Engineer: The starting design is a nanobody against a bacterial protein-L-isoaspartate O-methyltransferase, with each chain numbered sequentially rather than by an antibody scheme.

Target: MDYDRLVTHFEELDRSLFLEGEFKAYAEVDSALPIGYGQTISQPSLVLEMTRLLSPEEDSRVLEVGTGSGYQTALLAPFAKEVFTVERIRELSDQAQDRLEALGYGNIRFKVGDGSLGWPEEGPFDRIMVTAAAGRIPEELVDQMKEGGRMVIPVGPPSMQELLLVTKDLMGEVDVEAIENVRFVELKGKYGWR

Starting nanobody: QVQLVESGGGVVQPGRSLRLSCAASGSVPIIFAMGWYRQAPGKQRELVASIEFPGDITNYADSVKGRFTISRDNSKNTMYLQMNSLKPEDTAVYYCYAKQFPPGASSYPDADEYWGQGTQVTVSS

Computed backbone of the complex, before any changes:
């Protein structure tokens, strides 16, 4: 992917458009912020780094697990053929959809559901972005990765997760690389924390 | 550091009202939730009401729904619990709490929880 173009889009993307009320005033702070329903918008620098690691291409079909505010979705959409985004909380999904449509993104598909199961009806995917912490790598998500695909996912216990880069080569072999320590909300469902 | 100070407790007759206040102070906190717990003698502490930001999303225990109202003032540094139609069963120490989002967090760390000292509410004839 074109990193200079990514940074330009990131710098132009106004995070306040993805925040509500008093939290709009903190849009420029490089920190996670609350968005309601026990959920957050992630730290902007982390969102940028996860997008760089995922490295979507113009022809990529991208699955995003955890739509949240739609901020990460907005960073993905210009660099992919299509983004398929899954959110468990209907109110958040509806808000994100309204924002992203108002901003003119036309290549995003929305689903309300358990994102740990992926979106098999639309799979497989060239890229999978997971923005909630799993207890272990979900098998369904690995199965929905194309050969040559990449997945970025936080994995670990509630106290601390590792951001993992999962790659599937052209032979279907899976490699896992730990990138950095992070803390995310729980990926509710089969692969969450007990 | 967030400091919470409750006020407004007291002794009242059944059917009367009280209004509890919880004033938050301290360094620049990003408070995303506040609420009230209560503890009666010999019982476990139980949630009474909560309010989440943004959106002022409220939640109430079934035992107080329709009688109690949680709100905050325009400064957003003081939270209230309006307690109407009080019953002897509402007698307890009421504790204010707040949850703060730590600055510089990557996504969602464990929230810092802060508790007030408690204020006594006694409903008796």
């Amino acid at each position: 992917m074109d990193y200079d173009r990514l940074v330009t889009h990131f710098e132009e993307l106004d995070r306040s458009l993805f925040l509500e009320g008093e939290f709009k005033a903190y849009a420029e702070v490089d920190s996670a912020l609350p968005i309601g329903y026990g959920q957050t918008i992630s730290q902007p620098s982390l969102v940028l780094e996860m997008t760089r690691l995922l490295s979507p291409e113009e022809d990529s079909r991208v699955l995003e697990v955890g739509t949240g505010s739609g901020y990460q979705t907005a960073l993905l959409a210009p660099f992919a053929k299509e983004v398929f985004t899954v959110e468990r909380i209907r109110e958040l999904s509806d808000q994100a959809q309204d924002r992203l449509e108002a901003l003119g993104y036309g290549n995003i598909r929305f689903k309300v559901g358990d994102g740990s199961l992926g979106w098999p009806e639309e799979g497989p995917f060239d890229r999978i972005m997971v923005t909630a912490a799993a207890g272990r790598i979900p098998e369904e998500l690995v199965d929905q990765m194309k050969e040559g695909g990449r997945m970025v996912i936080p994995v670990g216990p509630p106290s601390m997760q590792e951001l993992l880069l999962v790659t599937k080569d052209l032979m279907g072999e899976v490699d896992v690389e730990a990138i950095e320590n992070v803390r995310f909300v729980e990926l509710k469902g089969k692969y969450g924390w007990r | 550091q967030v400091q919470l100070v409750e006020s407004g407790g007291g002794v009242v007759q059944p059917g009367r009202s009280l209004r509890l206040s919880c004033a938050a102070s301290g360094s620049v906190p990003i408070i995303f939730a506040m609420g009230w717990y209560r503890q009666a003698p010999g019982k476990q502490r139980e949630l009474v009401a909560s309010i989440e930001f943004p959106g002022d999303i409220t939640n109430y225990a079934d035992s107080v729904k329709g009688r109690f109202t949680i709100s905050r003032d325009n400064s957003k540094n003081t939270m209230y619990l309006q307690m109407n139609s009080l019953k002897p069963e509402d007698t307890a120490v009421y504790y204010c709490y707040a949850k703060q989002f730590p600055p510089g967090a990557s996504s969602y760390p464990d929230a810092d929880e802060y508790w007030g000292q408690g204020t006594q509410v006694t409903v008796s004839s």

How does it sit?

Analyst: Every structure and outcome here is computed, and no binding has been measured. In CDR1, Ile30 lies against the target's Phe23, Tyr26 and Pro34. In CDR2, Phe53 and Pro54 also meet Phe23, while Glu52 hydrogen-bonds to the target backbone at Tyr37 and Gly38. CDR3 runs from the target's Ser31 and Ala32 across Thr40 and Gln43 to the loop from Arg183 to Val185. Framework residues Arg72 and Lys76 form salt bridges with the target's Glu22. This design is the reference until a mutant improves on it.

Engineer: What does Ser107 to Gly do in CDR3?

Analyst: It is predicted to be neutral, so the reference stays. Serine makes backbone hydrogen bonds with the target's Thr40 and Arg183 and touches Phe184, whereas glycine only grazes Ala32 and Arg183. Those contacts seem dispensable in this design.

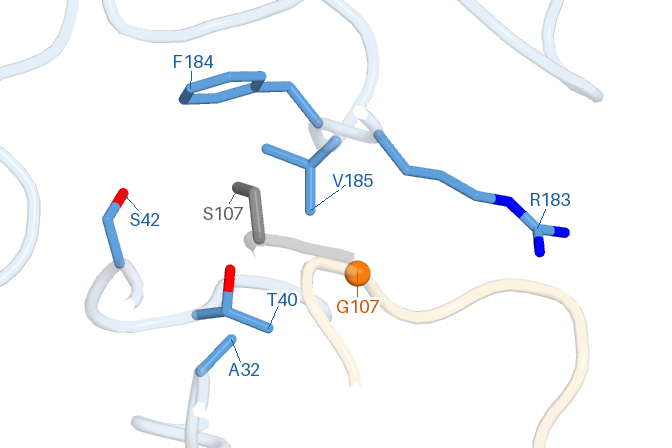
Ser107 to Gly near the target's Thr40, Arg183 and Phe184, with the old side chain gray, the new residue orange and target residues blue. Here and below, any dashes link polar atoms that lie close in one sampled model; only those that persist from model to model count as bonds in the text.

Engineer: And Asp110 to Gln, in the same loop?

Analyst: Predicted affinity is about unchanged, and Asp110 stays. Aspartate forms a salt bridge with the target's Arg183, while uncharged glutamine finds no lasting contact. The bridge may add little, as is common where water competes for the charges.

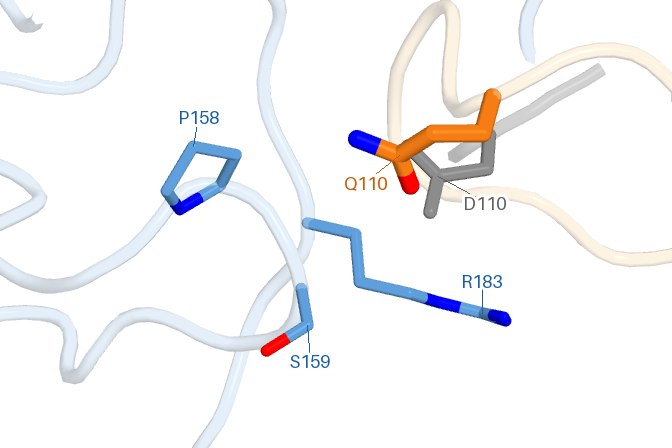
Asp110 to Gln, with the target's Pro158, Ser159 and Arg183.

Engineer: How about Phe101 to Tyr, also in CDR3?

Analyst: The mutant comes out level in the prediction and is not kept. Phenylalanine rests on the target's Ala32, Leu33 and Thr40, and tyrosine on Pro34 and Thr40. Either aromatic ring appears to suit this largely nonpolar patch.

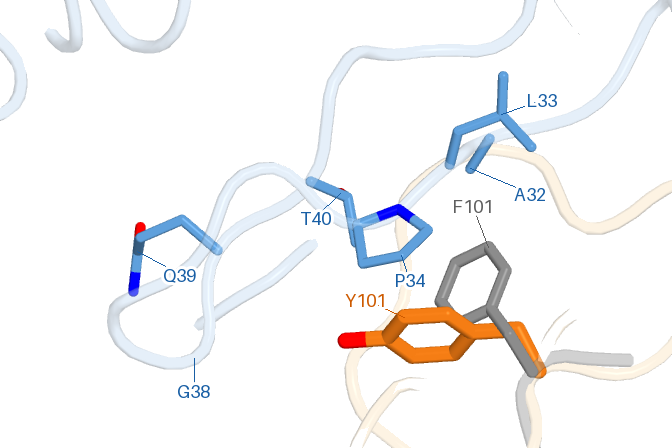
Phe101 to Tyr, with the target's Ala32, Leu33, Pro34 and Thr40.

Engineer: Take Phe32 to Trp in CDR1, with Gly104 to Ala and Pro109 to Val in CDR3.

Analyst: That is a predicted loss, so all are dropped. In the reference, Phe32 contacts the target's Pro34, Gly104 brushes Asp30, Ser31 and Gln43, and Pro109 skims Arg183. The mutant cannot be placed reliably on the target, so its contacts offer no explanation and no single edit can be blamed.

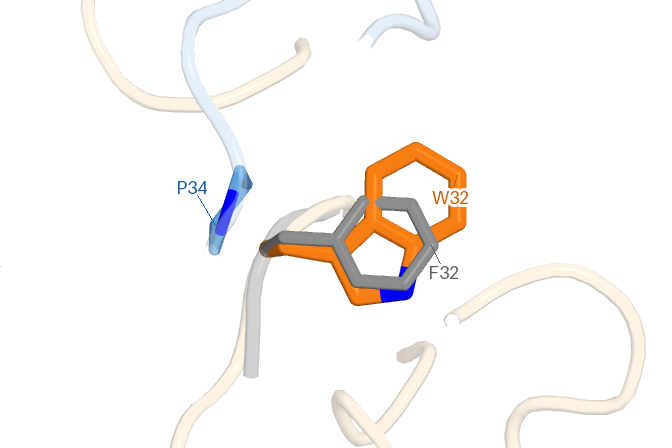
Phe32 to Trp, with the target's Pro34.

Engineer: What about Ser106 to Gln in CDR3?

Analyst: Predicted affinity increases, and this becomes the reference. Serine offers just a backbone hydrogen bond with the target's Gln43. Glutamine hydrogen-bonds to Gln43 and the Arg183 backbone, and lies against Arg183 and the helix residue Leu46. A longer side chain with a polar tip plausibly suits this mixed surface, though contacts also shift elsewhere in all the CDRs.

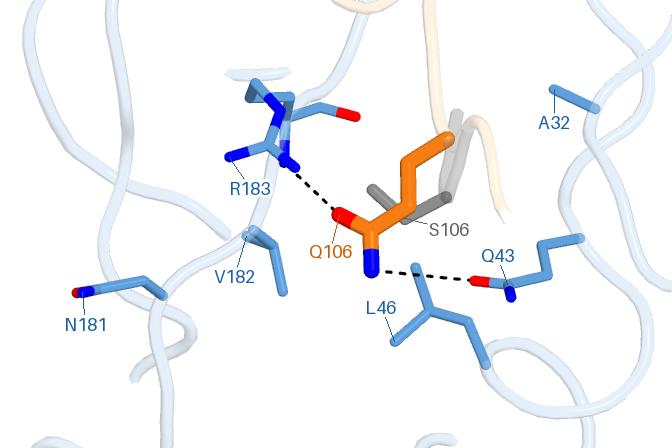
Ser106 to Gln, with the target's Gln43, Leu46 and Arg183.

Engineer: Suppose Ile30 to Val in CDR1 comes with Gly104 to Thr and Ser107 to His in CDR3.

Analyst: The mutant comes out behind in the prediction and is set aside. The smaller valine keeps the target's Phe23 and Tyr26 but loses Leu33. Threonine gives up glycine's backbone hydrogen bond with the target's Asp30. Histidine loses serine's contact with Phe184 and its bond to the Val185 backbone, and the binder's Gln106 leaves Leu46. Any of these could contribute.

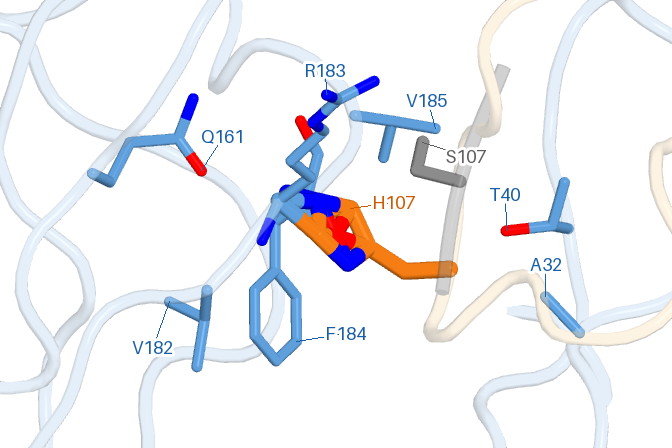
Ser107 to His, with the target's Arg183, Phe184 and Val185.

Engineer: How does Pro103 to Leu fare in CDR3?

Analyst: It is predicted to be beneficial and joins Gln106 in the reference. Proline grazes the target's Asp30 and Ser31, and leucine only brushes Tyr26, Val29, Ser31 and Leu33, so direct contacts hardly explain the gain. Removing proline's constraint may let the loops settle differently, since the binder's Glu52 regains backbone bonds to Tyr37 and Gly38.

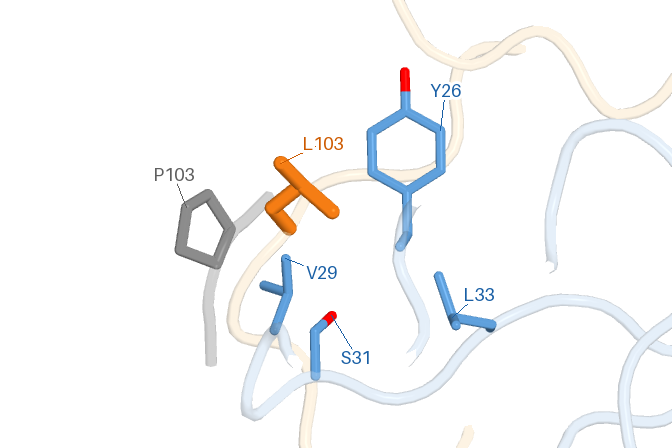
Pro103 to Leu, with the target's Tyr26, Val29, Ser31 and Leu33.

Engineer: And Pro54 to Ile, in CDR2?

Analyst: Predicted affinity decreases, so proline stays. It nestles among the target's Glu20, Phe23, Pro34 and Ile35. Isoleucine trades Pro34 for Gly36, and the binder's Phe32 takes over from Phe53 against Phe23. Proline's compact, rigid ring may hold CDR2 in a better-fitting shape.

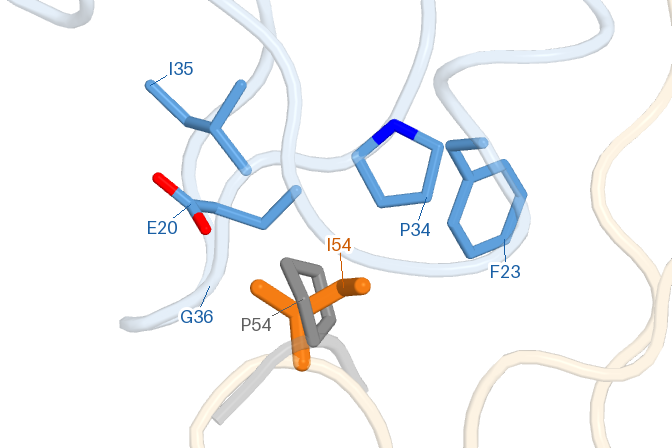
Pro54 to Ile, with the target's Glu20, Phe23, Pro34, Ile35 and Gly36.

Engineer: What happens with Ile30 to Phe in CDR1, plus Phe101 to Leu and Gln106 to Ser in CDR3?

Analyst: Together they are predicted to be deleterious, and the reference holds. Phe30 trades the target's Phe23 for Leu33, and Leu101 no longer reaches Thr40. Ser106 bonds to the backbone of Gln43 and Arg183 but loses Leu46 and Val182. Undoing the earlier glutamine edit is a plausible cause, though it is not isolated here.

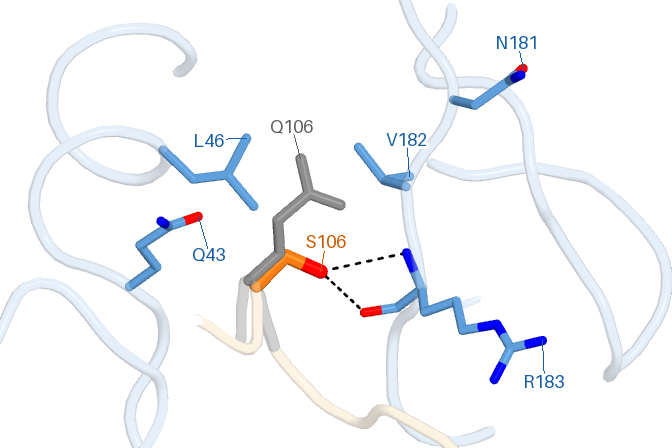
Gln106 to Ser, with the target's Gln43, Leu46, Val182 and Arg183.

Engineer: What does Glu52 to Ile do in CDR2?

Analyst: It brings a large predicted loss, so glutamate stays. Glu52 lies along the target's Gly36 and Tyr37 and hydrogen-bonds to the backbone of Tyr37 and Gly38. Isoleucine makes no stable contact, and the binder's Ile57 loses Gly36. This target loop seems to need a hydrogen-bond acceptor, which a hydrocarbon side chain cannot supply.

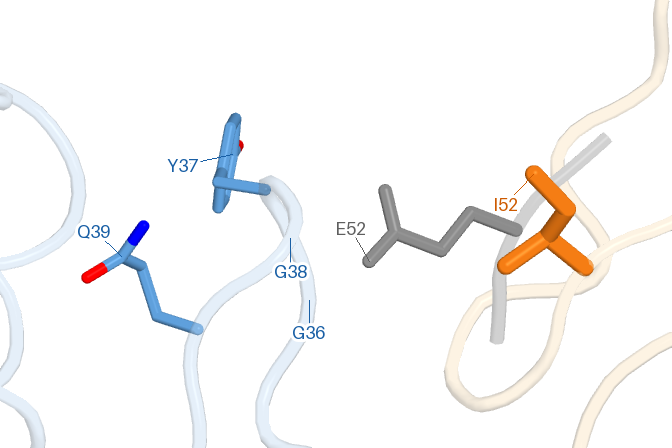
Glu52 to Ile, with the target's Gly36, Tyr37 and Gly38.

Engineer: Consider Leu103 to Lys, Ser107 to Met and Tyr108 to Ile, all in CDR3.

Analyst: This mutant comes out far behind in the prediction and is dropped. Lysine only skims the target's Ser31. Methionine touches Ser42, Phe184 and Val185 but lacks serine's hydrogen bonds with Thr40 and Ser42. Tyrosine rests on Thr40, Phe184 and Val185 and pairs with the Arg183 backbone, whereas isoleucine just grazes Val185. That lost footing may matter, but the edits cannot be separated.

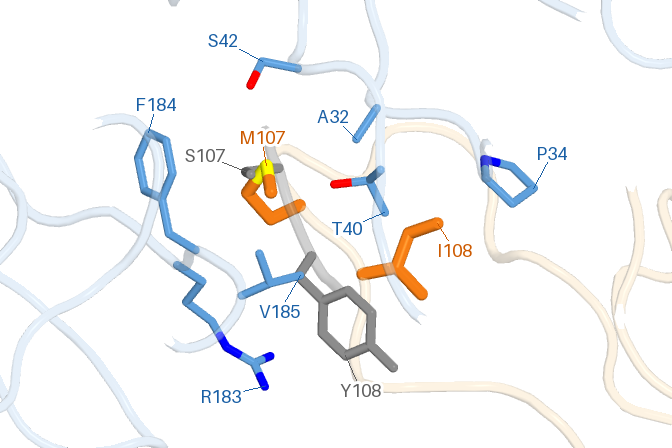
Ser107 to Met and Tyr108 to Ile, with the target's Thr40, Ser42, Arg183, Phe184 and Val185.

Engineer: How about Ile57 to Gln in CDR2?

Analyst: The edit is predicted to be deleterious and is not kept. Isoleucine covers the target's Gly36 and Tyr37. Glutamine stays against Tyr37 and adds a hydrogen bond to its backbone, but loses Gly36. The new bond may not repay the cost of taking a polar group out of water and giving up nonpolar cover.

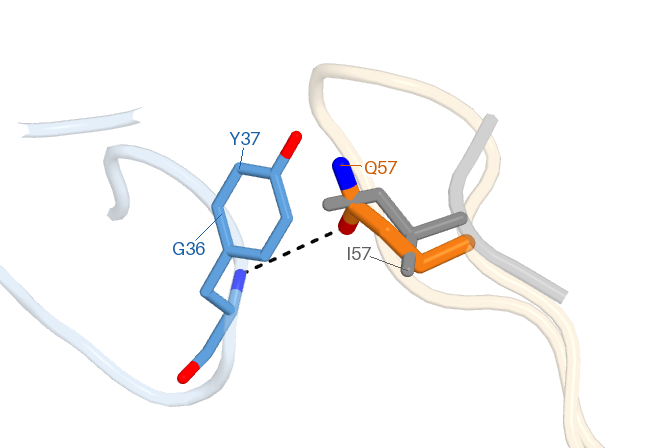
Ile57 to Gln, with the target's Gly36 and Tyr37.

Engineer: What of Phe101 to Val, Leu103 to Tyr and Ala105 to Val in CDR3?

Analyst: Predicted affinity decreases sharply, and the reference is unchanged. There, Phe101 spans the target's Ala32 to Pro34 and Thr40, Leu103 touches lightly, and the Ala105 backbone bonds with Ser31 and Ala32. The mutant has no trustworthy placement, so the cause remains unresolved.

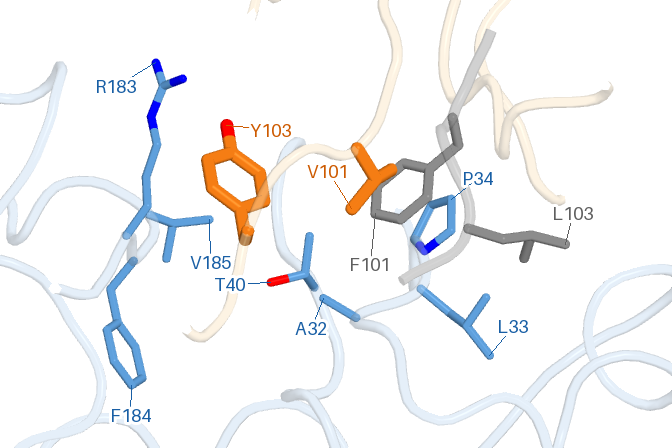
Phe101 to Val and Leu103 to Tyr, with the target's Ala32, Leu33, Pro34 and Thr40.

Engineer: And Phe53 to Leu in CDR2, with Leu103 to Lys and Tyr108 to Ser in CDR3?

Analyst: The predicted loss is large, so none carries forward. Leu53 still meets the target's Phe23, and Lys103 again only grazes Ser31. Ser108 keeps the backbone bond with Arg183 and contact with Phe184, but loses Thr40 and Val185. Both Lys103 mutants also replace Tyr108, so either change could be responsible.

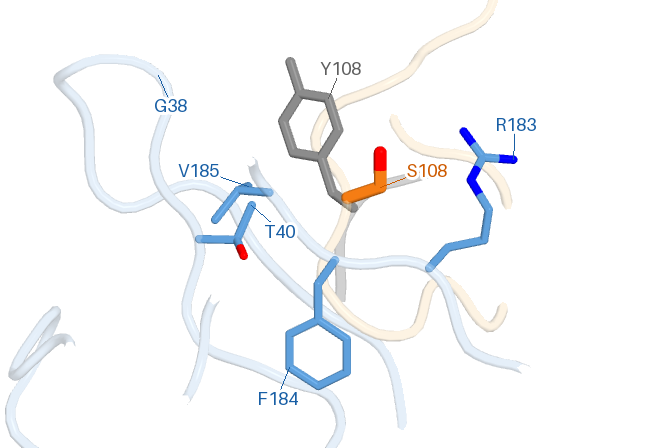
Tyr108 to Ser, with the target's Thr40, Arg183, Phe184 and Val185.

Engineer: Take Ile30 to Leu in CDR1, Phe53 to Lys in CDR2 and Ala111 to Gly in CDR3.

Analyst: The mutant comes out ahead in the prediction and becomes the reference. Leucine keeps isoleucine's contacts with the target's Phe23 and Tyr26. Lysine still lies against Phe23 and adds a salt bridge with Glu22, while the binder's Arg72 loses its own bridge there. Position 111 has no steady contact either way. Lysine's nonpolar stem and charged tip plausibly suit this helix, but the credit belongs to the set.

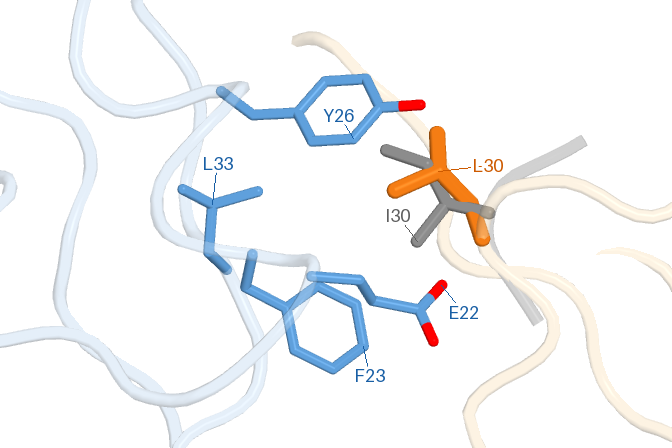
Ile30 to Leu, with the target's Glu22, Phe23, Tyr26 and Leu33.

Engineer: What does Tyr108 to Gly do in CDR3?

Analyst: Predicted affinity decreases, and tyrosine stays. Glycine keeps the backbone bond with the target's Arg183 but loses the ring's packing against Arg183, Phe184 and Val185. The binder's Pro109 also leaves Thr40, and Asp110 packs less against Arg183. The ring probably both covers this surface and steadies its neighbours.

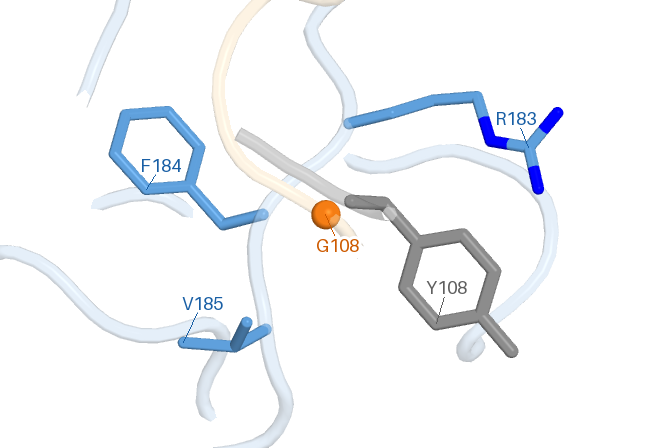
Tyr108 to Gly, with the target's Arg183, Phe184 and Val185.

Engineer: Which design is best overall?

Analyst: The one carrying Ile30 to Leu, Phe53 to Lys, Pro103 to Leu, Ser106 to Gln and Ala111 to Gly. It comes out far ahead of the start in the prediction, with a confidently modelled interface.

Final nanobody: QVQLVESGGGVVQPGRSLRLSCAASGSVPLIFAMGWYRQAPGKQRELVASIEKPGDITNYADSVKGRFTISRDNSKNTMYLQMNSLKPEDTAVYYCYAKQFPLGAQSYPDGDEYWGQGTQVTVSS

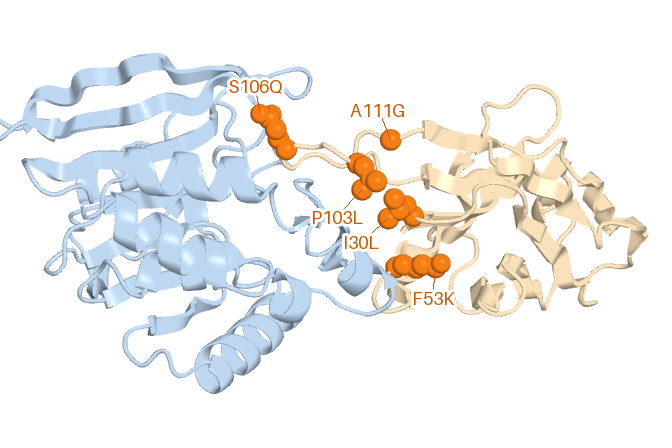
The whole final complex, with the target pale blue, the binder pale orange and side chains that differ from the start as orange spheres.

Engineer: So what does this target want from a binder?

Analyst: In CDR2, the predictions favor Glu52 as an acceptor for the target's Tyr37 and Gly38 backbone, compact Pro54 against Phe23 and Pro34, and nonpolar Ile57 over Gly36 and Tyr37. In CDR3, they favor a long polar Gln106 reaching Gln43 and Leu46, aromatic Tyr108 against Arg183 to Val185, and leucine over proline at 103. Either phenylalanine or tyrosine serves at 101. Leu30 and Lys53 against the helix bearing Glu22 and Phe23 are favored only as a set with Gly111, while Ser107 and Asp110 look replaceable in the starting design.

The predictions argue against a hydrocarbon at 52, isoleucine at 54, glutamine at 57 and stripping the ring from 108. They also caution against changing several CDR3 residues at once, which comes out behind in every such mutant.